# Side-chain swaps in a minibinder against bacterial cytidine deaminase

Target, bacterial cytidine deaminase: MVESDYVPDESTLDLIKKAFNAKNNAYARYSGFKVGAVALTGDGSIFTGCNVENASYGLTMCAERVALFKAYSEGKRDIKTIVVIGETDDPISPCGACRQVILELAPEAEIVLVNRDMTKILKFKTAELLPYAFKL

Starting minibinder: GSEKEIERYAEEAVENVENDEKLYNDLSKMKGYSKKEVSLFLTRLFKKIYKKFPVKEAVKLQKKTLEMMMEILGDEMKQKMKNILYILQ

Backbone model:
Amino acid sequence: MVESDYVPDESTLDLIKKAFNAKNNAYARYSGFKVGAVALTGDGSIFTGCNVENASYGLTMCAERVALFKAYSEGKRDIKTIVVIGETDDPISPCGACRQVILELAPEAEIVLVNRDMTKILKFKTAELLPYAFKL
Amino acid sequence: GSEKEIERYAEEAVENVENDEKLYNDLSKMKGYSKKEVSLFLTRLFKKIYKKFPVKEAVKLQKKTLEMMMEILGDEMKQKMKNILYILQ
Repeated sequence: MVESDYVPDESTLDLIKKAFNAKNNAYARYSGFKVGAVALTGDGSIFTGCNVENASYGLTMCAERVALFKAYSEGKRDIKTIVVIGETDDPISPCGACRQVILELAPEAEIVLVNRDMTKILKFKTAELLPYAFKL
Repeated sequence: GSEKEIERYAEEAVENVENDEKLYNDLSKMKGYSKKEVSLFLTRLFKKIYKKFPVKEAVKLQKKTLEMMMEILGDEMKQKMKNILYILQ
């Protein structure tokens, strides 16, 4: 399920660093928690995101969705890695909406979740977000 | 060391984290502890720092603590600490 003793390689550290810096741009007026994200595509392109919140909860955009939507809007659909770092004690778990978006847009991706102080890093595959997939 | 002892050391260290000499002395208490025990200590200490200080200040304190800990400890723990320092820069 989850690799709790995972030690990132150099390329993954660069992605975590970009996600860490991206979270500083968050608009987190309502939750107070800044989240940064990165999507790495198969051709090496990197797309950053941060949470952009709204008073209407349905309009809030999580960091990982921002990163994924940027990649897709530039025609980059082969998502290899998604990194998410939040200002939380434990690695941030994607919410239900974000899990659904990741499952659809990045089904083969490796997901790396990092806590606020980077003492806890989790790695798993997208398929582990919904192991018993519902088909429509 | 037990988890209770490590928790107590982390509590003492966060109270001294803004004083370089006192912090160094607190961190030095981890000499001779196992890799897992040092990792647990750092996890508990950084959680307390981020709870006590604004994020911008907490980042600075985490960097300073990691730099001191790398000087105190040998090579075995350096890579994880270097990784965090790399990210924070």

All structures and binding outcomes here come from computation, not from measurement.

## 1. What does E67K do?

Predicted binding is about the same. Neither side chain at this position in binder helix 4 keeps a contact with the target, which may be why reversing the charge matters little. The starting design remains the incumbent, the best design so far and the basis for the next swap.

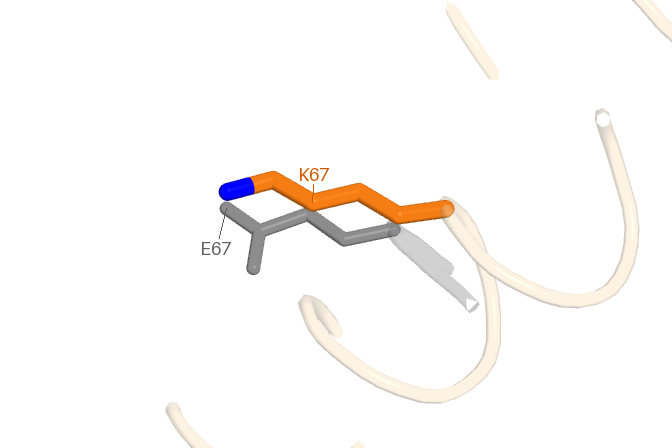
E67K, with no target residue near enough to draw; close-ups show old side chains in gray, new ones in orange and target residues in blue. The close-ups each come from a single predicted structure, whose polar contacts are dashed; only those that persist from model to model count as bonds in the text.

## 2. How does K51R + V55E fare?

It ranks better and becomes the incumbent. In binder helix 3, K51 has no lasting partner, whereas R51 forms a salt bridge with target D89. In helix 4, V55 only grazes target K23 and E87, whereas E55 forms a salt bridge with that lysine. Each new charge also lies near a like one, R51 by target R116 and E55 by target E87. The attractions plausibly outweigh the repulsions, though neither swap can be credited alone.

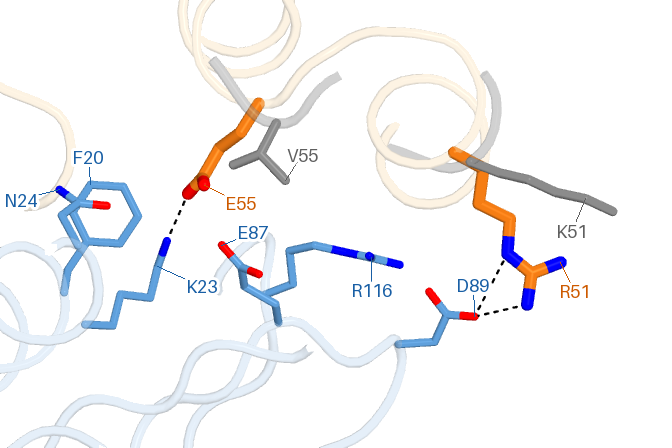
K51R + V55E near target K23, E87, D89 and R116.

## 3. What happens with K47R + N83I?

The design ranks far worse. In the incumbent, K47 in helix 3 rests against target D89 and shares a backbone hydrogen bond with target D117, while N83 in helix 5 meets target L13. The variant cannot be placed reliably on the target, so its contacts cannot show which swap is responsible.

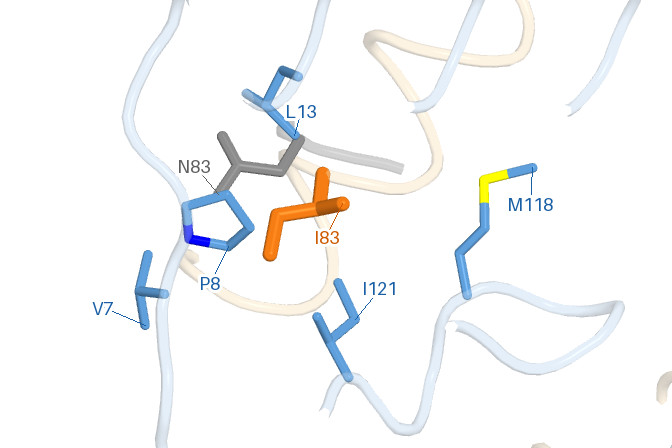
N83I near target V7, P8, L13 and M118.

## 4. What does E67K do on this incumbent?

The ranking hardly moves, and the swap is not kept. Binder position 67 again has no steady partner on the target, whether it is acidic or basic.

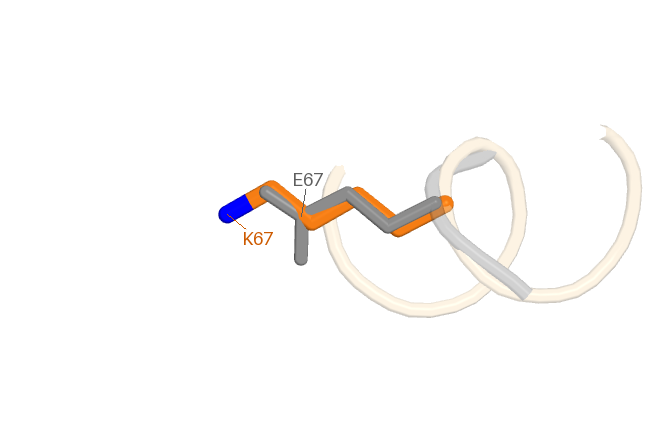
E67K, with no target residue close enough to show.

## 5. What comes of Y50F + Q62E?

Predicted binding is far weaker, with no dependable bound arrangement. The incumbent's Y50, in helix 3, lies against target R116 and D117, and its Q62, in helix 4, hydrogen-bonds to the backbone of that aspartate. Phenylalanine removes a hydroxyl, while glutamate removes a hydrogen-bond donor and brings negative charge toward an acidic residue. Either change could contribute.

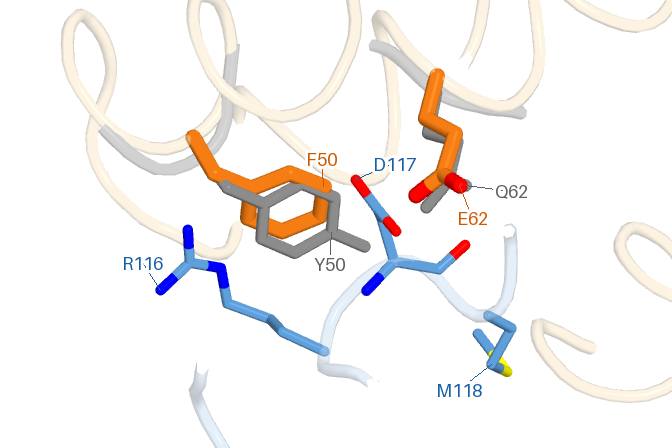
Y50F + Q62E beside target R116, D117 and M118.

## 6. Where does V59Y + Q89Y rank?

It ranks far worse than the incumbent. Binder V59 in helix 4 just brushes target F20, and Q89 at the binder's end just reaches target K17. With both tyrosines, the binder's placement becomes uncertain. A bulky ring may crowd the interface, but there are no reliable contacts to confirm this.

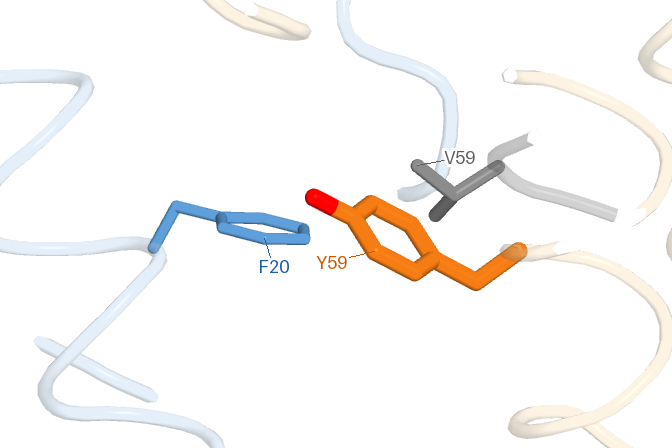
V59Y beside target F20.

## 7. What is the effect of K78P + N83Y?

Predicted binding is far stronger, and both swaps enter the incumbent. Binder Y83 keeps the contact that N83 makes with target L13 and also reaches target V7 and P8. Position 78, in a binder loop, has no steady target contact as lysine or proline, although proline restricts the backbone and could influence how helix 5 sits.

The interface also shifts elsewhere. Binder E55 settles against target E87 and gains a salt bridge with target R116, and binder V59 closes onto target F20. Binder F46 loses target T119, and binder K47 loses target D89 and its hydrogen bond to target D117. This step alone cannot divide the credit between the swaps.

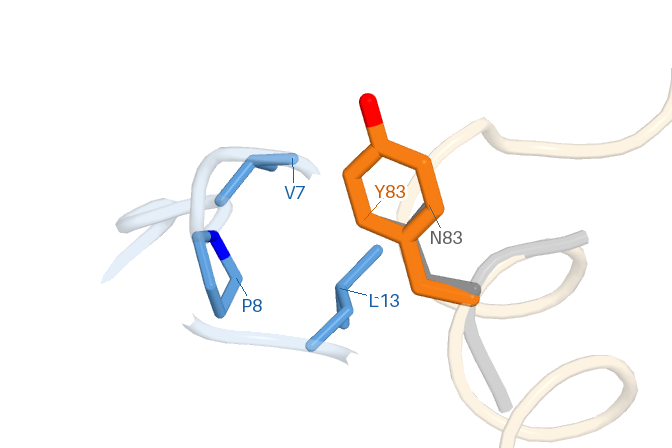
N83Y with target V7, P8 and L13.

## 8. How does F46L + E55N compare?

This pair ranks far worse. The incumbent's F46, in helix 3, leans on target D117, and its E55 pairs with target R116. The swaps remove both the aromatic ring and the negative charge. No trustworthy complex emerges, leaving the cost of each unresolved.

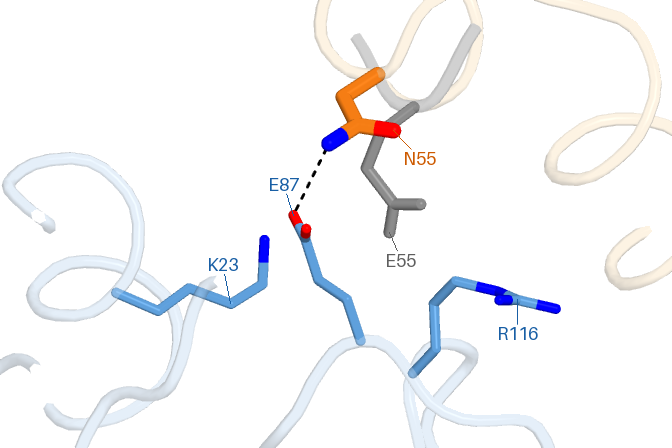
E55N with target K23, E87 and R116.

## 9. What follows from I87F + Q89D?

Far weaker predicted binding follows. Binder I87, in helix 5, nestles among target L13, I16, K17, F20 and M118. Phenylalanine loses L13 and F20 from that set, suggesting that a flat ring fits this largely nonpolar patch poorly. Binder D89, like Q89, only skims target K17. Elsewhere, the contacts that binder E55 and V59 gain in step 7 disappear, and the earlier ones of F46 and K47 return.

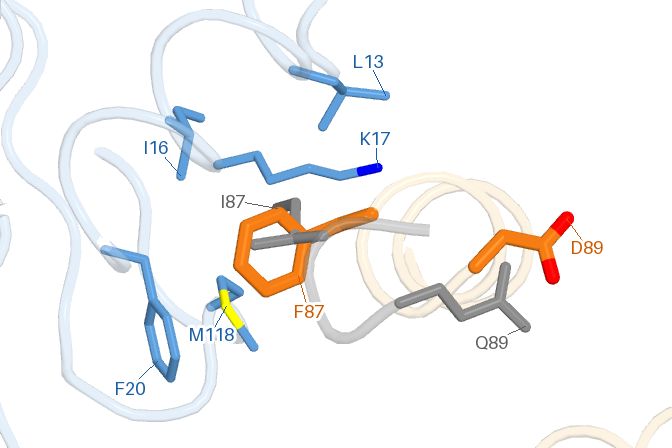
I87F + Q89D with target L13, I16, K17, F20 and M118.

## 10. What does E55S + I87F do?

It ranks far worse. Serine at binder position 55 cannot form the salt bridge with target R116, and phenylalanine again replaces the isoleucine seated by target L13 and F20. Both changes may hurt, but the modelled complex is too uncertain to tell.

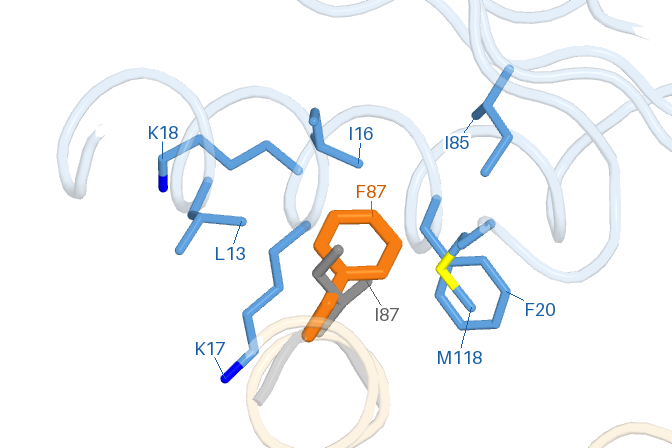
I87F, with the variant overlaid on the earlier design's pose, near target L13, I16, K17, F20 and M118.

## 11. How does K47N + I87D fare?

Binding is predicted to be far weaker, and no clear binding position emerges. Binder K47 makes only glancing contact with target D117 in this incumbent, whereas I87 is extensively engaged. Burying a charged aspartate against nonpolar target residues is therefore the likelier cause, though it is not tested alone.

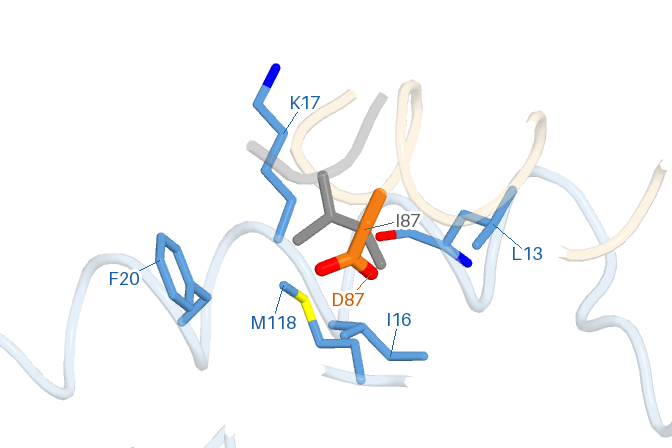
I87D, superimposed on the earlier design's pose, near target L13, I16, K17, F20 and M118.

## 12. What happens with L88K?

The variant ranks far worse. Binder L88, in helix 5, lies against target F20 and M118, while lysine retains only the methionine contact. The loss probably comes from giving up the aromatic partner and bringing a charge to a greasy surface.

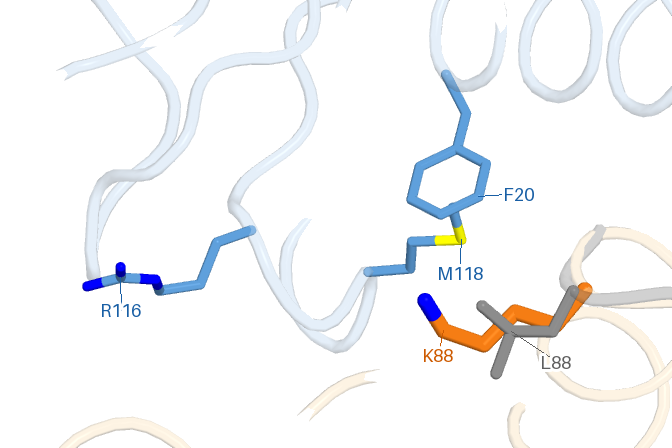
L88K near target F20, R116 and M118.

## 13. Where does E55D rank?

It ranks worse, so the binder keeps glutamate. Aspartate still touches the like-charged target E87 and still forms a salt bridge with target R116, so the contacts do not explain the drop. Its shorter reach may give poorer geometry.

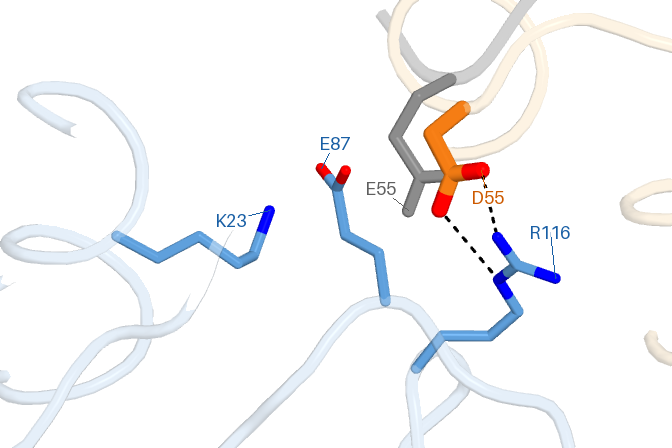
E55D with target K23, E87 and R116.

## 14. What is the effect of L40P?

Predicted binding is essentially unchanged, and the incumbent stays. Neither residue at this site in binder helix 3 engages the target consistently. Proline often disrupts helices, but no clear penalty appears here.

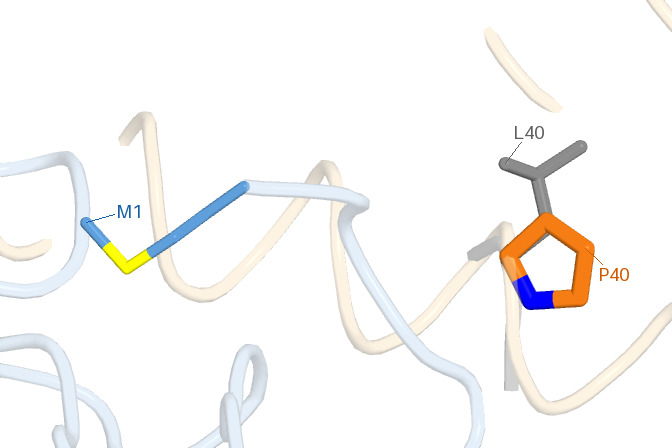
L40P near target M1.

## 15. How does L40R + R44Y compare?

It ranks about level with the incumbent and is not carried forward. Both positions in binder helix 3 lack lasting target contacts before and after, so the new side chains seem to have little to act on.

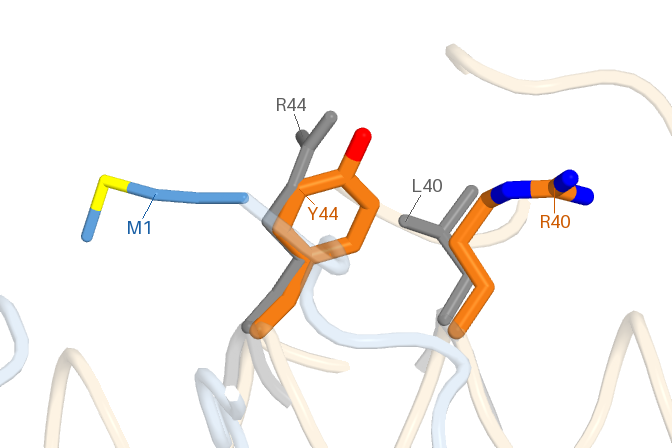
L40R + R44Y near target M1.

## 16. What comes of I87V + L88F?

Predicted binding holds roughly steady, and the incumbent is retained. The smaller binder V87 keeps target K17 and M118 but loses L13, I16 and F20. Binder F88 meets target F20 and M118, as leucine does. The larger ring may offset its smaller neighbor, or each nonpolar swap may be tolerated separately.

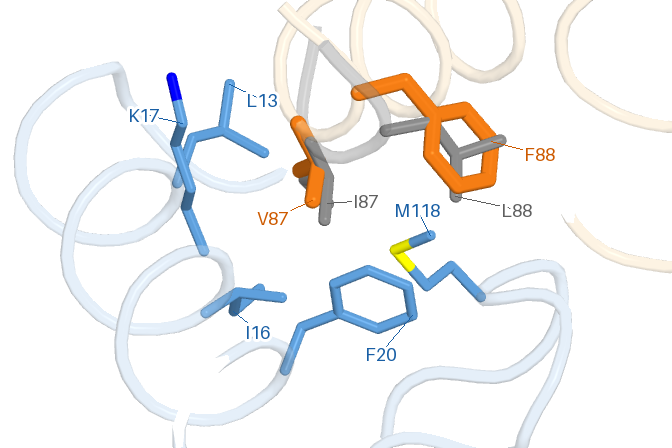
I87V + L88F with target L13, I16, K17, F20 and M118.

## 17. What does E3V + E55H do?

The pair ranks far worse. Position 3, in binder helix 1, has no steady target contact either way. Binder H55 hydrogen-bonds to target K23 and E87 and still rests on the latter, but the salt bridge with target R116 is gone, and binder V59 slips from target F20. This points to E55H, whose hydrogen bonds may not make up for the missing negative charge.

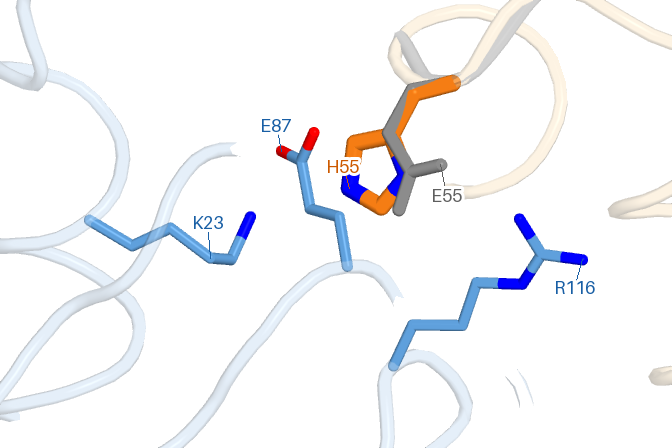
E55H with target K23, E87 and R116.

## 18. What happens with Q62N?

Predicted binding becomes far weaker. Binder Q62 lies along target D117 and hydrogen-bonds to its backbone, whereas N62 scarcely reaches it. Binder F46 regains target T119 without rescuing the design. Asparagine carries the same amide on a chain one carbon shorter, so reach appears decisive.

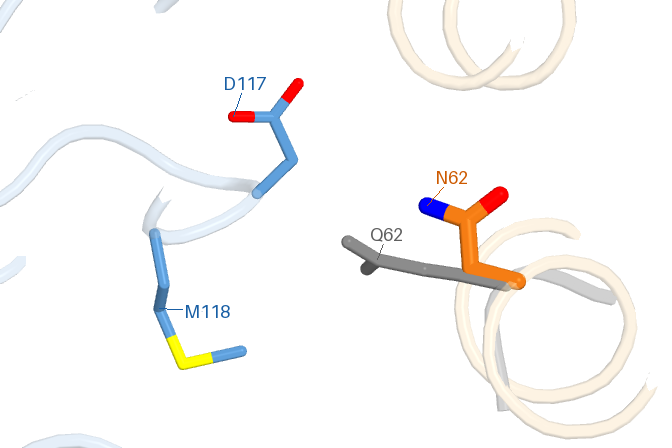
Q62N beside target D117 and M118.

## 19. How does Y83N fare?

It ranks better and becomes the incumbent. Restoring binder N83 keeps target L13 but gives up target V7 and P8, so the contacts do not explain the gain. The design now differs from the step 2 incumbent only by K78P, which assigns the improvement in step 7 to the proline. A stiffer loop is a plausible reason.

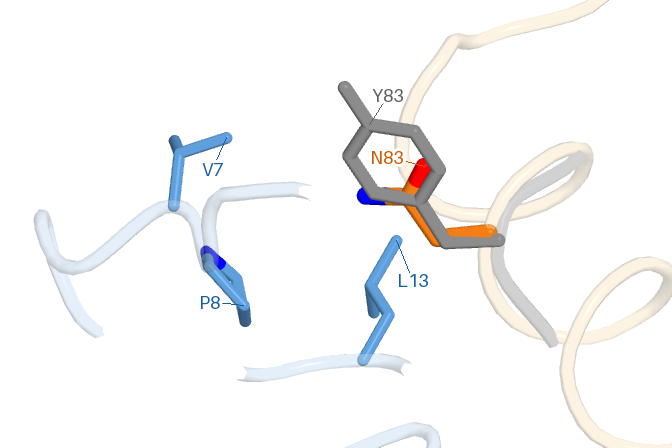
Y83N with target V7, P8 and L13.

## What does this target want from a binder?

The best design overall carries K51R + V55E + K78P. It ranks far better than the start, and its interface is predicted with confidence.

Final minibinder: GSEKEIERYAEEAVENVENDEKLYNDLSKMKGYSKKEVSLFLTRLFKKIYRKFPEKEAVKLQKKTLEMMMEILGDEMPQKMKNILYILQ

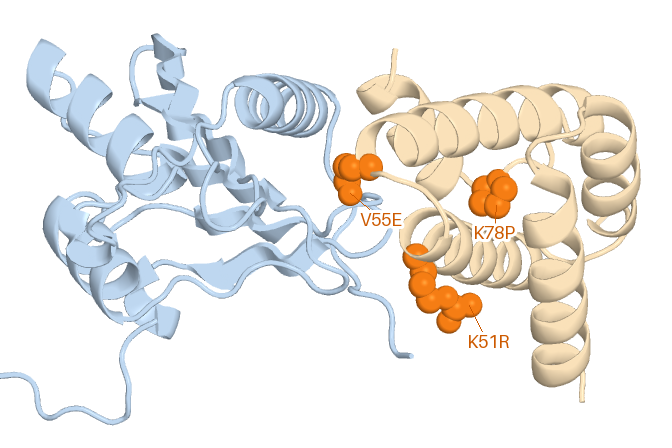
The final complex, with the target in pale blue, the binder in pale orange and side chains that differ from the start as orange spheres.

The predictions favor nonpolar side chains at binder positions 87 and 88, facing the target patch of L13, I16, F20 and M118. Isoleucine with leucine serves well, and valine with phenylalanine ranks similarly. Binder V59, N83, I84 and Y86 surround this patch, with Y86 hydrogen-bonding to target D14. At position 83, asparagine is preferred to tyrosine despite touching less of the target.

Along the target loop from R116 to T119, the predictions favor binder Q62, long enough to bond to the backbone, and binder E55, which pairs with target R116. Binder T43, F46, Y50 and K80 also line this loop, with K80 hydrogen-bonding to the backbone of target T119. Proline is favored at binder position 78 without any steady target contact. R51 is carried along, but has no steady contact in the final complex and is never tested alone.

The predictions argue against shortening binder E55 or Q62, or placing lysine at 88. Uncharged replacements at 55, phenylalanine or aspartate at 87, and the swaps tried at 46, 47, 50 and 59 also look risky, though that evidence comes only from paired swaps. The changes tried at 40, 44 and 67 make little predicted difference.